# Side-chain replacements at a nanobody interface with a SnoaL-like protein

The starting design was a 126-residue nanobody modelled against a SnoaL-like domain-containing protein from Bacillota. All structures and outcomes reported here were computed, and although plausible they have not been checked by experiment.

Target sequence: MLTKLPQPVDAFFHAANGPDPDAFIANFTNNAILIDGAHEYSGINAIKEWSETDVFAAKVKYEVTNTVQRNQEIVVTARVDGNFDKTGLPDPLMLDHHFIIKEGKISRLTVQISKTSN

Starting nanobody: QVQLQESGGGLVMTGGSLRLSCAVSGRIDDQWVMAWFRQAPGKEREFVSGMLLINDATYSADSVKDRFTISRDKTKNTVYLQMNSLKPEDTAVYYCAASRVGVFRNRRAPEWYVYWGQGTQVTVSS

Backbone model:
């Protein structure tokens, strides 16, 4: 378990929480891929558009609760709140963020609802 | 990859009940949402009820939340819509829909769902 997030991952959450959209997008490679549910956002322009609606317009705030490194992935679990439809979502809403880092930047991010332990 | 097939539609009198089934072919896991939509003639497809598979939590349109219940049978890979106290305004083609959850998007909007069944007609007569 990491006690400190690698720089681009730490900067990601810091910029999201700011909010600081320019600092947020700066953490991604030009050809990065973001996967949120069934939707894939390829390239920095698509990811920027995603963030404008799904992070910044919705005023999403993140509280990191756990970080695990697995081979080439860093998995960050965060409690998430904001101005989005919460009907039926777990409360608290915990999201797993699977980061792949290349050359000091995020090359791939997959977002999933964190599984309840049983 | 994922295919959905509805059944259980038909003609029913006002006040009656029907149970719709949605058989799922393919792989679905706890990162999915299943939902029912309906479309009456000349109207847009509207949300009826949905279920997040991660915790089986359900959510329904206000117009049906006291009358309709979504459920599932994991062993049969089937989702149900129990419709009670049916009214003529419930007359529509009912569609089963599925997608992986996009957490920050409107799960009540049909454009968020990737997989759709062909629909089953429900007709409620007075």
């Amino acid at each position: 378990m990491l006690t400190k997030l690698p720089q681009p991952v730490d900067a990601f959450f810091h910029a999201a929480n700011g909010p600081d959209p320019d600092a947020f997008i700066a953490n991604f490679t030009n050809n990065a891929i973001l996967i949120d549910g069934a939707h894939e956002y390829s390239g920095i322009n698509a990811i920027k558009e995603w963030s404008e609606t799904d992070v910044f317009a919705a005023k999403v705030k993140y509280e990191v609760t756990n970080t695990v490194q697995r081979n080439q992935e860093i998995v960050v679990t965060a409690r998430v709140d904001g101005n989005f439809d919460k009907t039926g979502l777990p409360d608290p809403l915990m999201l797993d963020h699977h980061f792949i880092i290349k050359e000091g930047k995020i090359s791939r991010l997959t977002v999933q609802i964190s599984k309840t332990s049983n | 990859q994922v295919q959905l097939q509805e059944s259980g539609g038909g003609l029913v009198m006002t006040g009656g009940s029907l149970r719709l089934s949605c058989a799922v072919s393919g792989r679905i896991d706890d990162q999915w949402v299943m939902a029912w939509f309906r479309q009456a003639p000349g109207k847009e497809r509207e949300f009826v009820s949905g279920m997040l598979l991660i915790n089986d939590a359900t959510y329904s349109a206000d117009s049906v939340k006291d009358r309709f219940t979504i459920s599932r049978d994991k062993t049969k890979n089937t989702v149900y819509l129990q419709m009670n106290s049916l009214k003529p305004e419930d007359t529509a083609v009912y569609y089963c829909a599925a997608s992986r959850v996009g957490v920050f998007r409107n799960r009540r909007a049909p454009e968020w769902y990737v997989y759709w069944g062909q629909g089953t007609q429900v007709t409620v007569s007075s």

Residues are numbered sequentially along each chain, not by an antibody scheme. The nanobody bound mainly through CDR3 in the model. Its Phe104 occupied a largely hydrophobic pocket lined by target Trp50, Asp54, Val60, Val80, Phe84 and Leu95, while its Arg105 and Arg108 formed salt bridges with target Asp54 and Asp85, respectively. CDR2 lay against the target loop around Gly88, and CDR1 reached target Ile113 and Lys115. Each mutant was compared with its parent, the best design up to that point.

## 1. V103K

The CDR3 replacement V103K was predicted to be tolerated, but brought no gain and was not kept. Valine had rested against target Leu93, Leu95 and Ile113. Lysine gave up these contacts, while its backbone formed a hydrogen bond with target Asp36, which may have compensated.

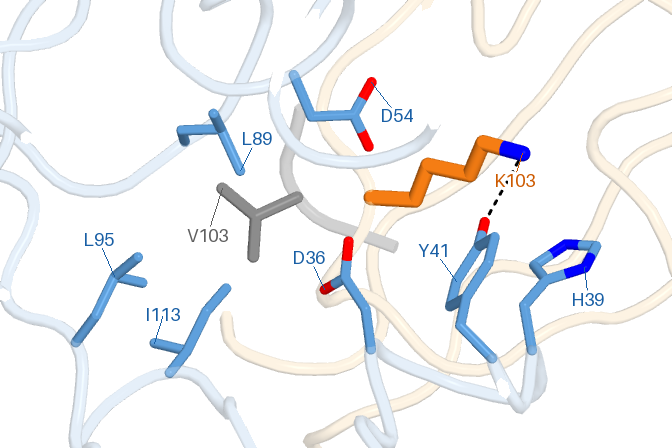
V103K with target Asp36, Leu95 and Ile113 among the residues shown; the old side chain is gray, the new one orange and target residues blue. Throughout, dashed lines are the polar contacts of just the one model drawn; the text counts only contacts that most of the models share.

## 2. V103A

With V103A, the rank again stayed about level and the parent was retained. Alanine still reached target Leu95 and made the same backbone bond to target Asp36. Valine's wider hydrophobic contact therefore seemed dispensable in this background.

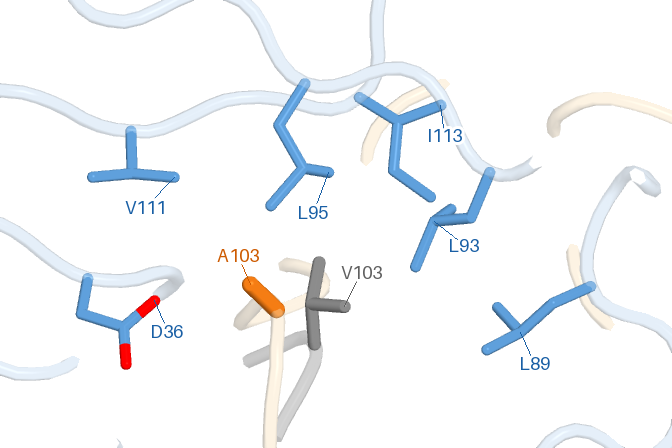
V103A with target Asp36, Leu93, Leu95 and Ile113.

## 3. F104I

F104I left predicted affinity essentially unchanged and was not adopted. Of the target pocket residues that had surrounded phenylalanine, the smaller isoleucine contacted only Phe84. The contacts did not explain why this loss cost so little.

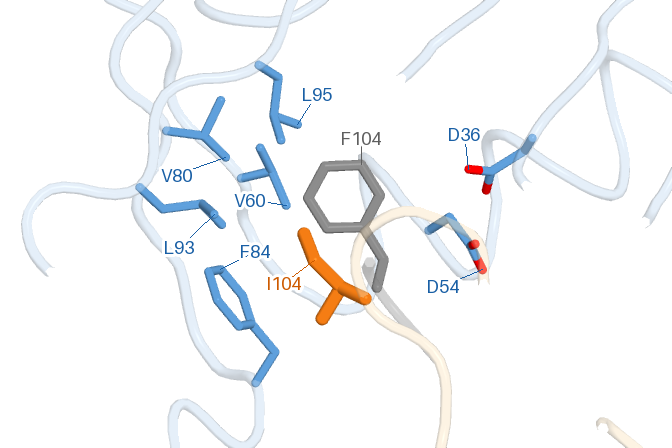
F104I with target Val60, Val80, Phe84 and Leu95.

## 4. N55D

The CDR2 mutant N55D ranked lower than the parent. Asparagine had only grazed target Gly88, Leu89 and Pro90, and the mutant could not be placed reliably on the target. A negative charge may have been unfavorable beside this loop's backbone carbonyls.

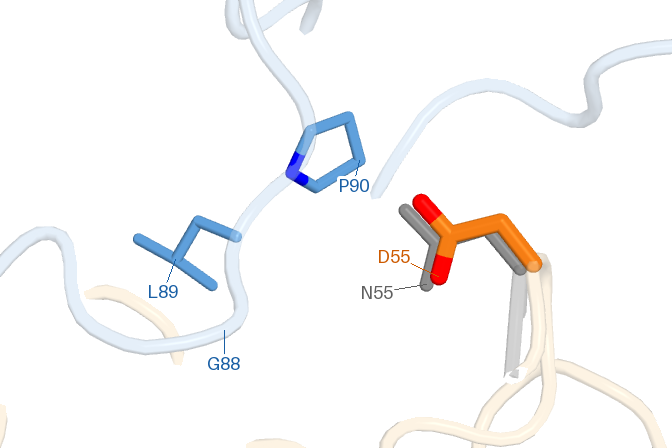
N55D with target Gly88, Leu89 and Pro90.

## 5. Q31W, R105Q and R108P

Combining Q31W in CDR1 with R105Q and R108P in CDR3 weakened predicted binding. In the parent, binder Gln31 had hydrogen-bonded to the backbone of target Ile113, Arg105 had engaged target Tyr41 and Asp54, and Arg108 had paired with target Asp85. No dependable complex emerged for the mutant. Removing two positive charges opposite aspartates was a plausible cause, although no replacement could be blamed individually.

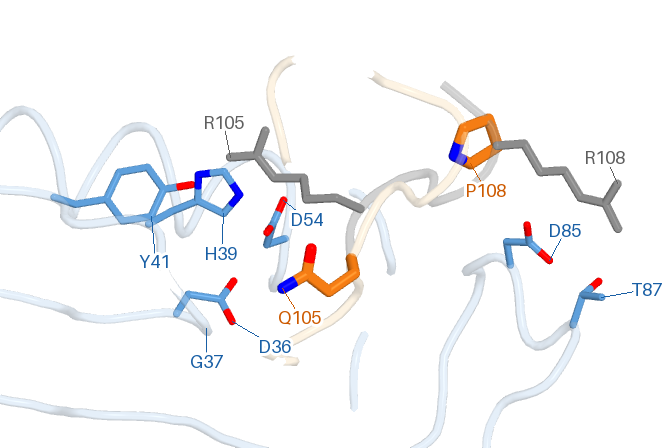
R105Q and R108P with target Tyr41, Asp54 and Asp85.

## 6. G102D, V103D and F104N

Together, G102D, V103D and F104N were predicted to be damaging. They introduced an acid where binder Gly102 had approached target Asp36, and polar groups where binder Val103 and Phe104 had covered hydrophobic surface. The mutant's binding geometry was uncertain, but charge repulsion and the cost of burying polar groups could both have contributed.

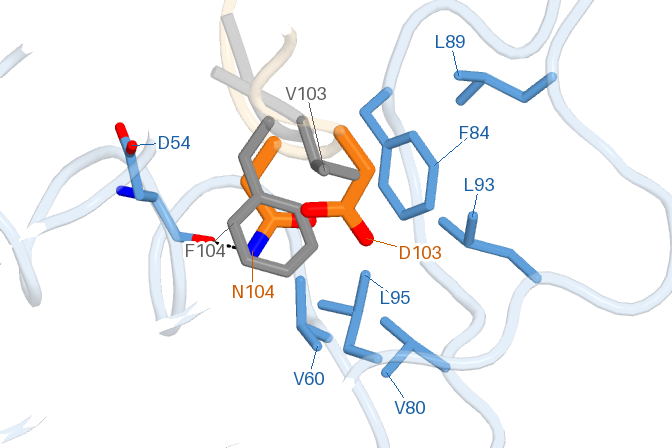
F104N and V103D with target Val60, Phe84, Leu93 and Leu95.

## 7. V101N

Predicted affinity fell with V101N. This CDR3 valine had lain against target Ile113 and shared a main-chain hydrogen bond with target Gly37. The mutant had no reliable modelled orientation, but a polar amide was probably a poorer partner for the target's isoleucine.

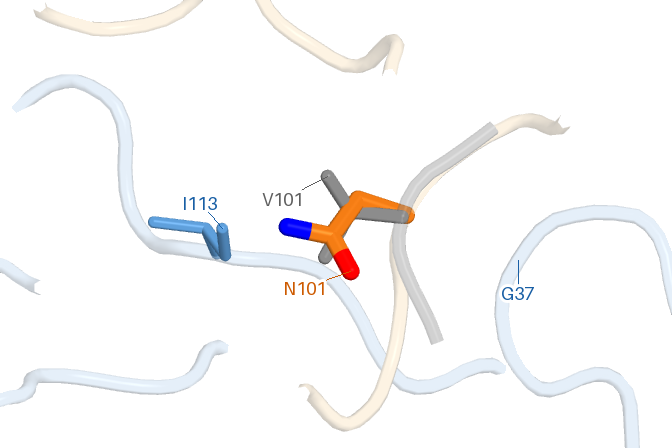
V101N with target Gly37 and Ile113.

## 8. G102S

The G102S mutant ranked far higher and became the parent. Glycine had scarcely met target Asp36 and Gly37, whereas serine sat against Asp36 and hydrogen-bonded to it. A small hydroxyl side chain suits a nearby carboxylate, which probably underlay the gain. Binder Ile54 and Val103 also reached target Pro90 and Leu89, respectively, although the binder lost its Val101 main-chain bond and Arg108 salt bridge.

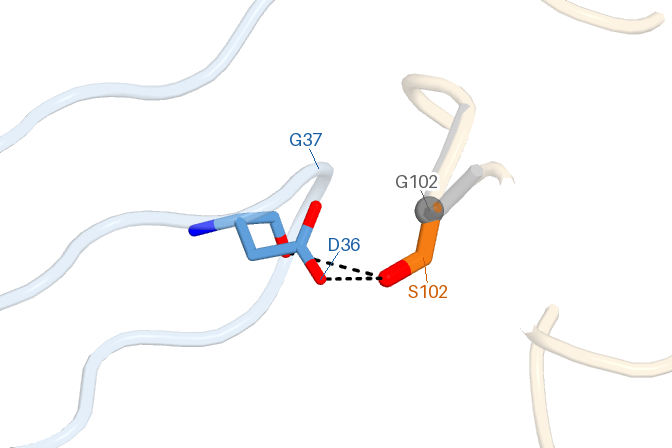
G102S with target Asp36 and Gly37.

## 9. N55S, R100G and F104W

Predicted binding was much weaker with N55S, R100G and F104W combined. Binder Ser55 lacked the hydrogen bond that asparagine had made in this parent to the backbone of target Gly88, and binder Gly100 gave up most contact with target Gly37 and Ala38. Tryptophan kept the pocket contacts and added target Trp50, while the salt bridge from binder Arg107 to target Asp85 disappeared. Lost contacts, greater loop flexibility and the larger ring could not be separated as causes.

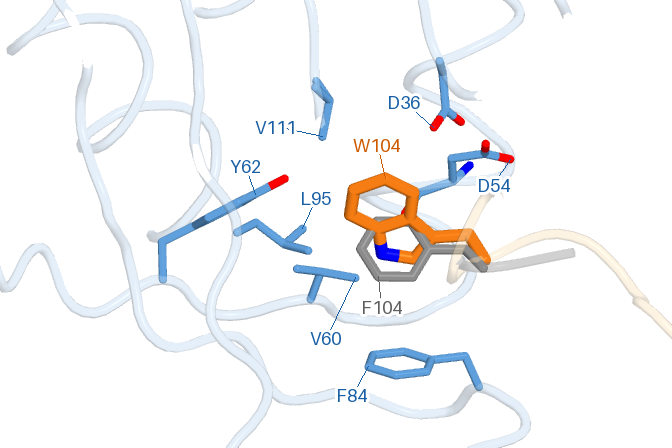
F104W with target Asp54, Val60, Tyr62, Phe84 and Leu95.

## 10. I54M

I54M in CDR2 caused a large fall in predicted affinity. Methionine retained target Pro90 and Ile113 but no longer reached target Lys115, and binder Leu52 and Val103 both lost contact with target Leu89. The stiffer, β-branched isoleucine may have helped to seat the surrounding interface.

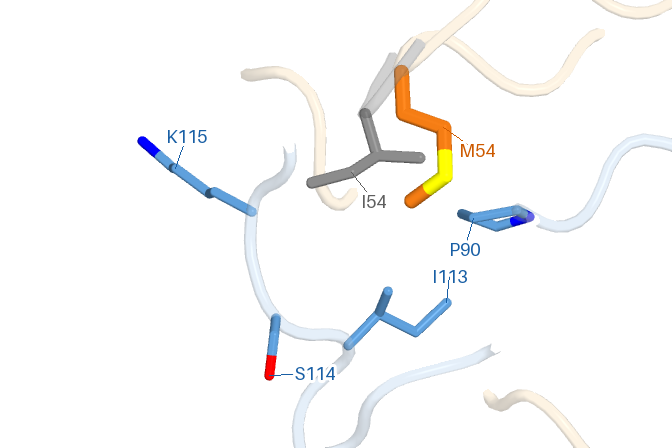
I54M with target Pro90, Ile113 and Lys115.

## 11. R107Q

The CDR3 replacement R107Q lowered the rank. Arginine had hydrogen-bonded to the backbone of target Asp85 and Thr87, formed a salt bridge with that aspartate and leaned on target Leu89. Glutamine made no persistent contact, suggesting that this loop called for arginine's reach and charge.

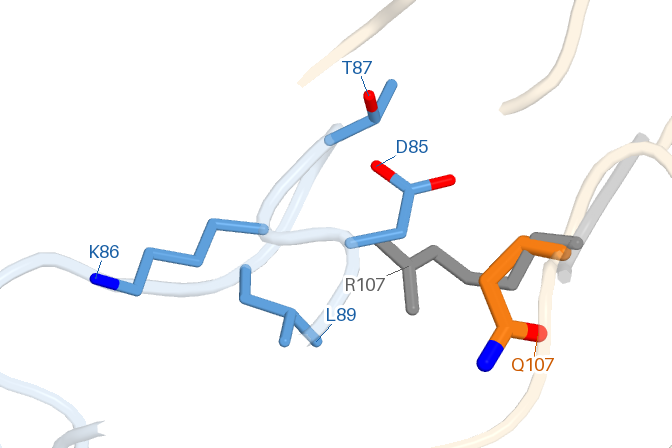
R107Q with target Asp85, Thr87 and Leu89.

## 12. V114Y

V114Y, near the end of CDR3, was predicted to be tolerated without benefit, so the parent stood. Valine had contacted target Ala38, which tyrosine only brushed. That contact appeared to contribute little.

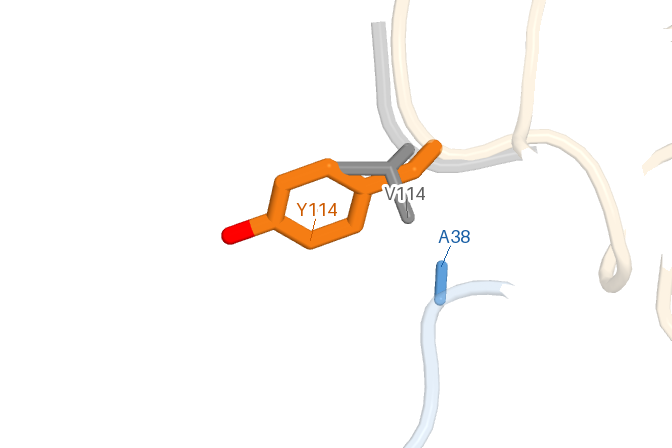
V114Y with target Ala38.

## 13. S99T

Predicted affinity rose with S99T, which was carried forward alongside G102S. At this CDR3 position, both serine and threonine made only marginal contact with target Ala38, so the interface offered no explanation. The added methyl group might have steadied the loop.

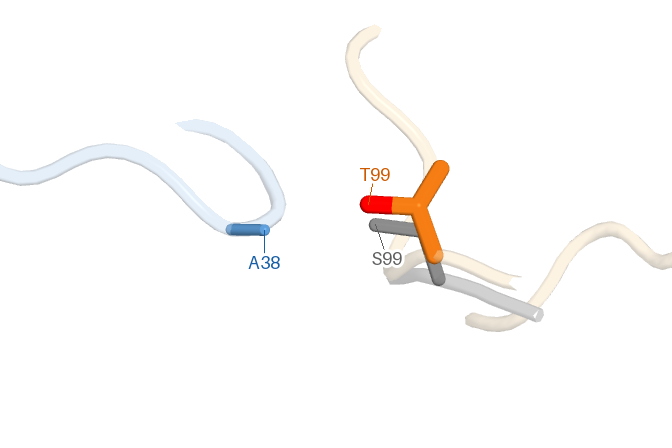
S99T with target Ala38.

## 14. S102G, R107P and W112A

The mutant carrying S102G, R107P and W112A ranked far below the parent. Glycine removed the hydrogen bond to target Asp36, proline reduced arginine's polar network to a simple contact with target Thr87, and alanine lost tryptophan's contact with target His39. The result agreed with the earlier single replacements at binder positions 102 and 107, but the share due to W112A remained unknown.

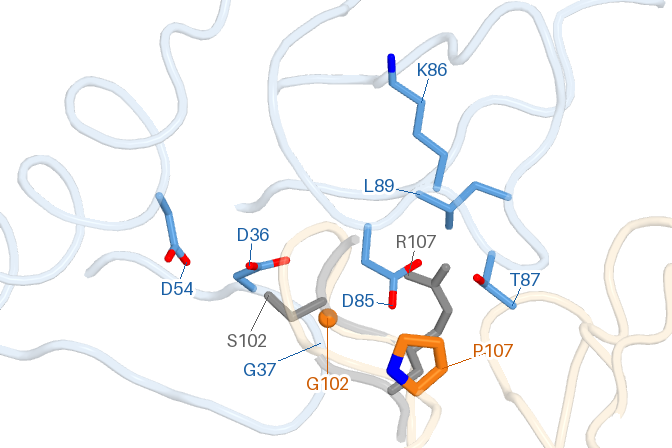
R107P and S102G with target Asp36, Gly37, Asp85 and Thr87.

## 15. V114W

V114W was predicted to be damaging. Tryptophan lay against target Ala38 and His39, whereas valine in this parent had hardly reached Ala38. The added contact did not account for the decline, and showed that covering more surface need not improve a design.

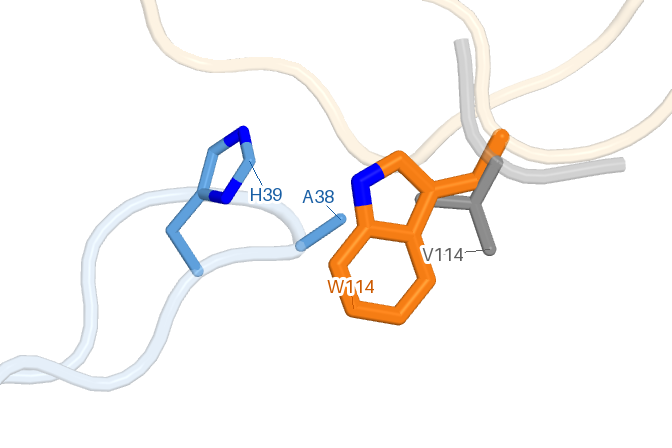
V114W with target Ala38 and His39.

## 16. I54L

Predicted binding was weaker with I54L. Leucine met target Pro90 and Ile113 just as isoleucine had, but binder Gln31 lost contact with target Gln112. Taken with I54M, this suggested that isoleucine's shape mattered beyond its hydrophobicity.

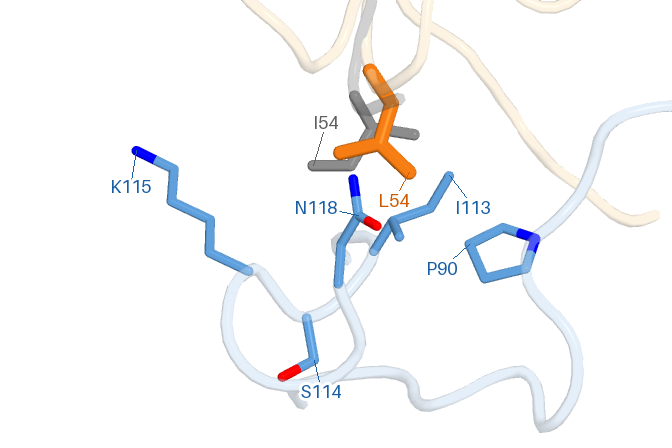
I54L with target Pro90, Ile113 and Lys115.

## 17. D30N, F104Y and R105K

The combination of D30N, F104Y and R105K was predicted to be advantageous and became the parent. Binder Tyr104 hydrogen-bonded to target Tyr62 and exchanged contacts with target Val80 and Phe84 for Asp36, Trp50 and Leu95. Binder Lys105 preserved arginine's interactions with target Tyr41 and Asp54, while Asn30 in CDR1 gave up the salt bridge to target Lys115. A hydroxyl finding a polar partner in the pocket could explain the gain, but no mutant isolated it.

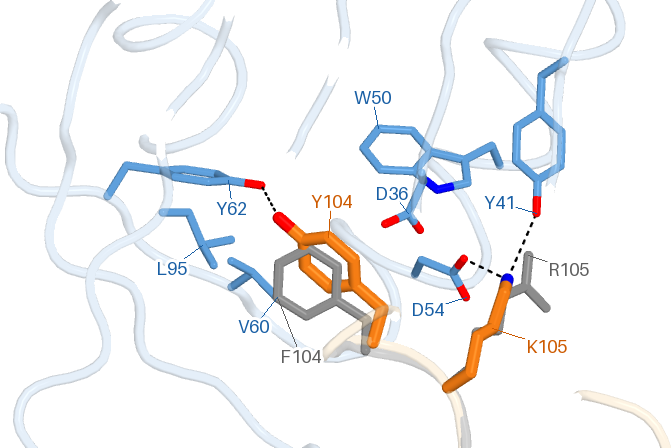
F104Y and R105K with target Tyr41, Trp50, Asp54 and Tyr62.

## 18. R100K

R100K in CDR3 ranked about level with the parent and was not kept. Lysine stayed against target Gly37 and Ala38 but lacked arginine's hydrogen bond to the Gly37 backbone, implying that this bond added little.

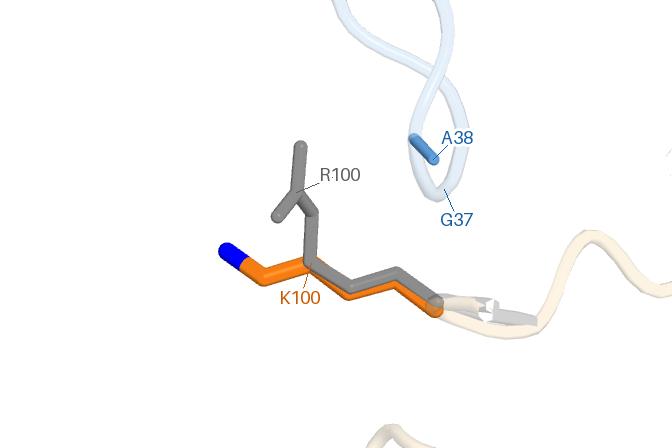
R100K with target Gly37 and Ala38.

## The preferred interface

The best design overall was mutant 17, which carried D30N, S99T, G102S, F104Y and R105K. It ranked far above the starting nanobody, and its interface was predicted with confidence.

Final nanobody: QVQLQESGGGLVMTGGSLRLSCAVSGRIDNQWVMAWFRQAPGKEREFVSGMLLINDATYSADSVKDRFTISRDKTKNTVYLQMNSLKPEDTAVYYCAATRVSVYKNRRAPEWYVYWGQGTQVTVSS

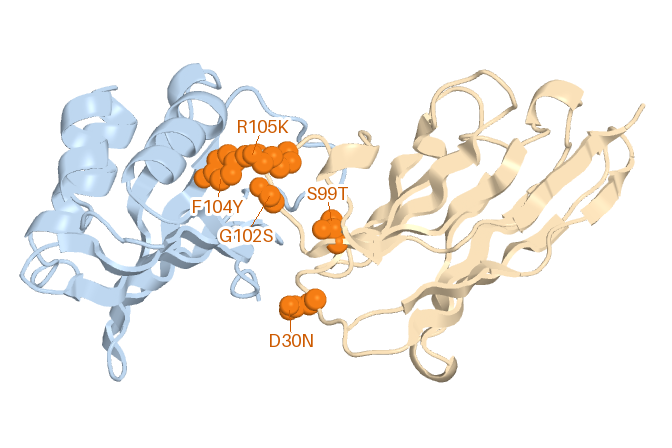
The final complex, with the target pale blue, the binder pale orange and side chains that differ from the start shown as orange spheres.

The predictions favored a CDR3 that supplied polar partners for the target's aspartates. The clearest cases were a small hydroxyl at binder position 102, facing target Asp36, and arginine at binder position 107, facing the target's Asp85 loop. Arginine or lysine at binder position 105 could pair with target Asp54. Tyrosine at binder position 104 suited the pocket, although it was tested only in combination, and threonine was preferred to serine at 99.

Around this core, the predictions favored binder Val101 and Ile54 as branched hydrophobic partners for target Ile113, and neutral Asn55 beside target Gly88. Binder position 103 accepted alanine or lysine in the starting background, and position 100 later accepted lysine. On the binder, the predictions argued against aspartate at 55, asparagine at 101, methionine or leucine at 54, tryptophan at 114, loss of arginine at 107, and an acidic, polar stretch across 102 to 104.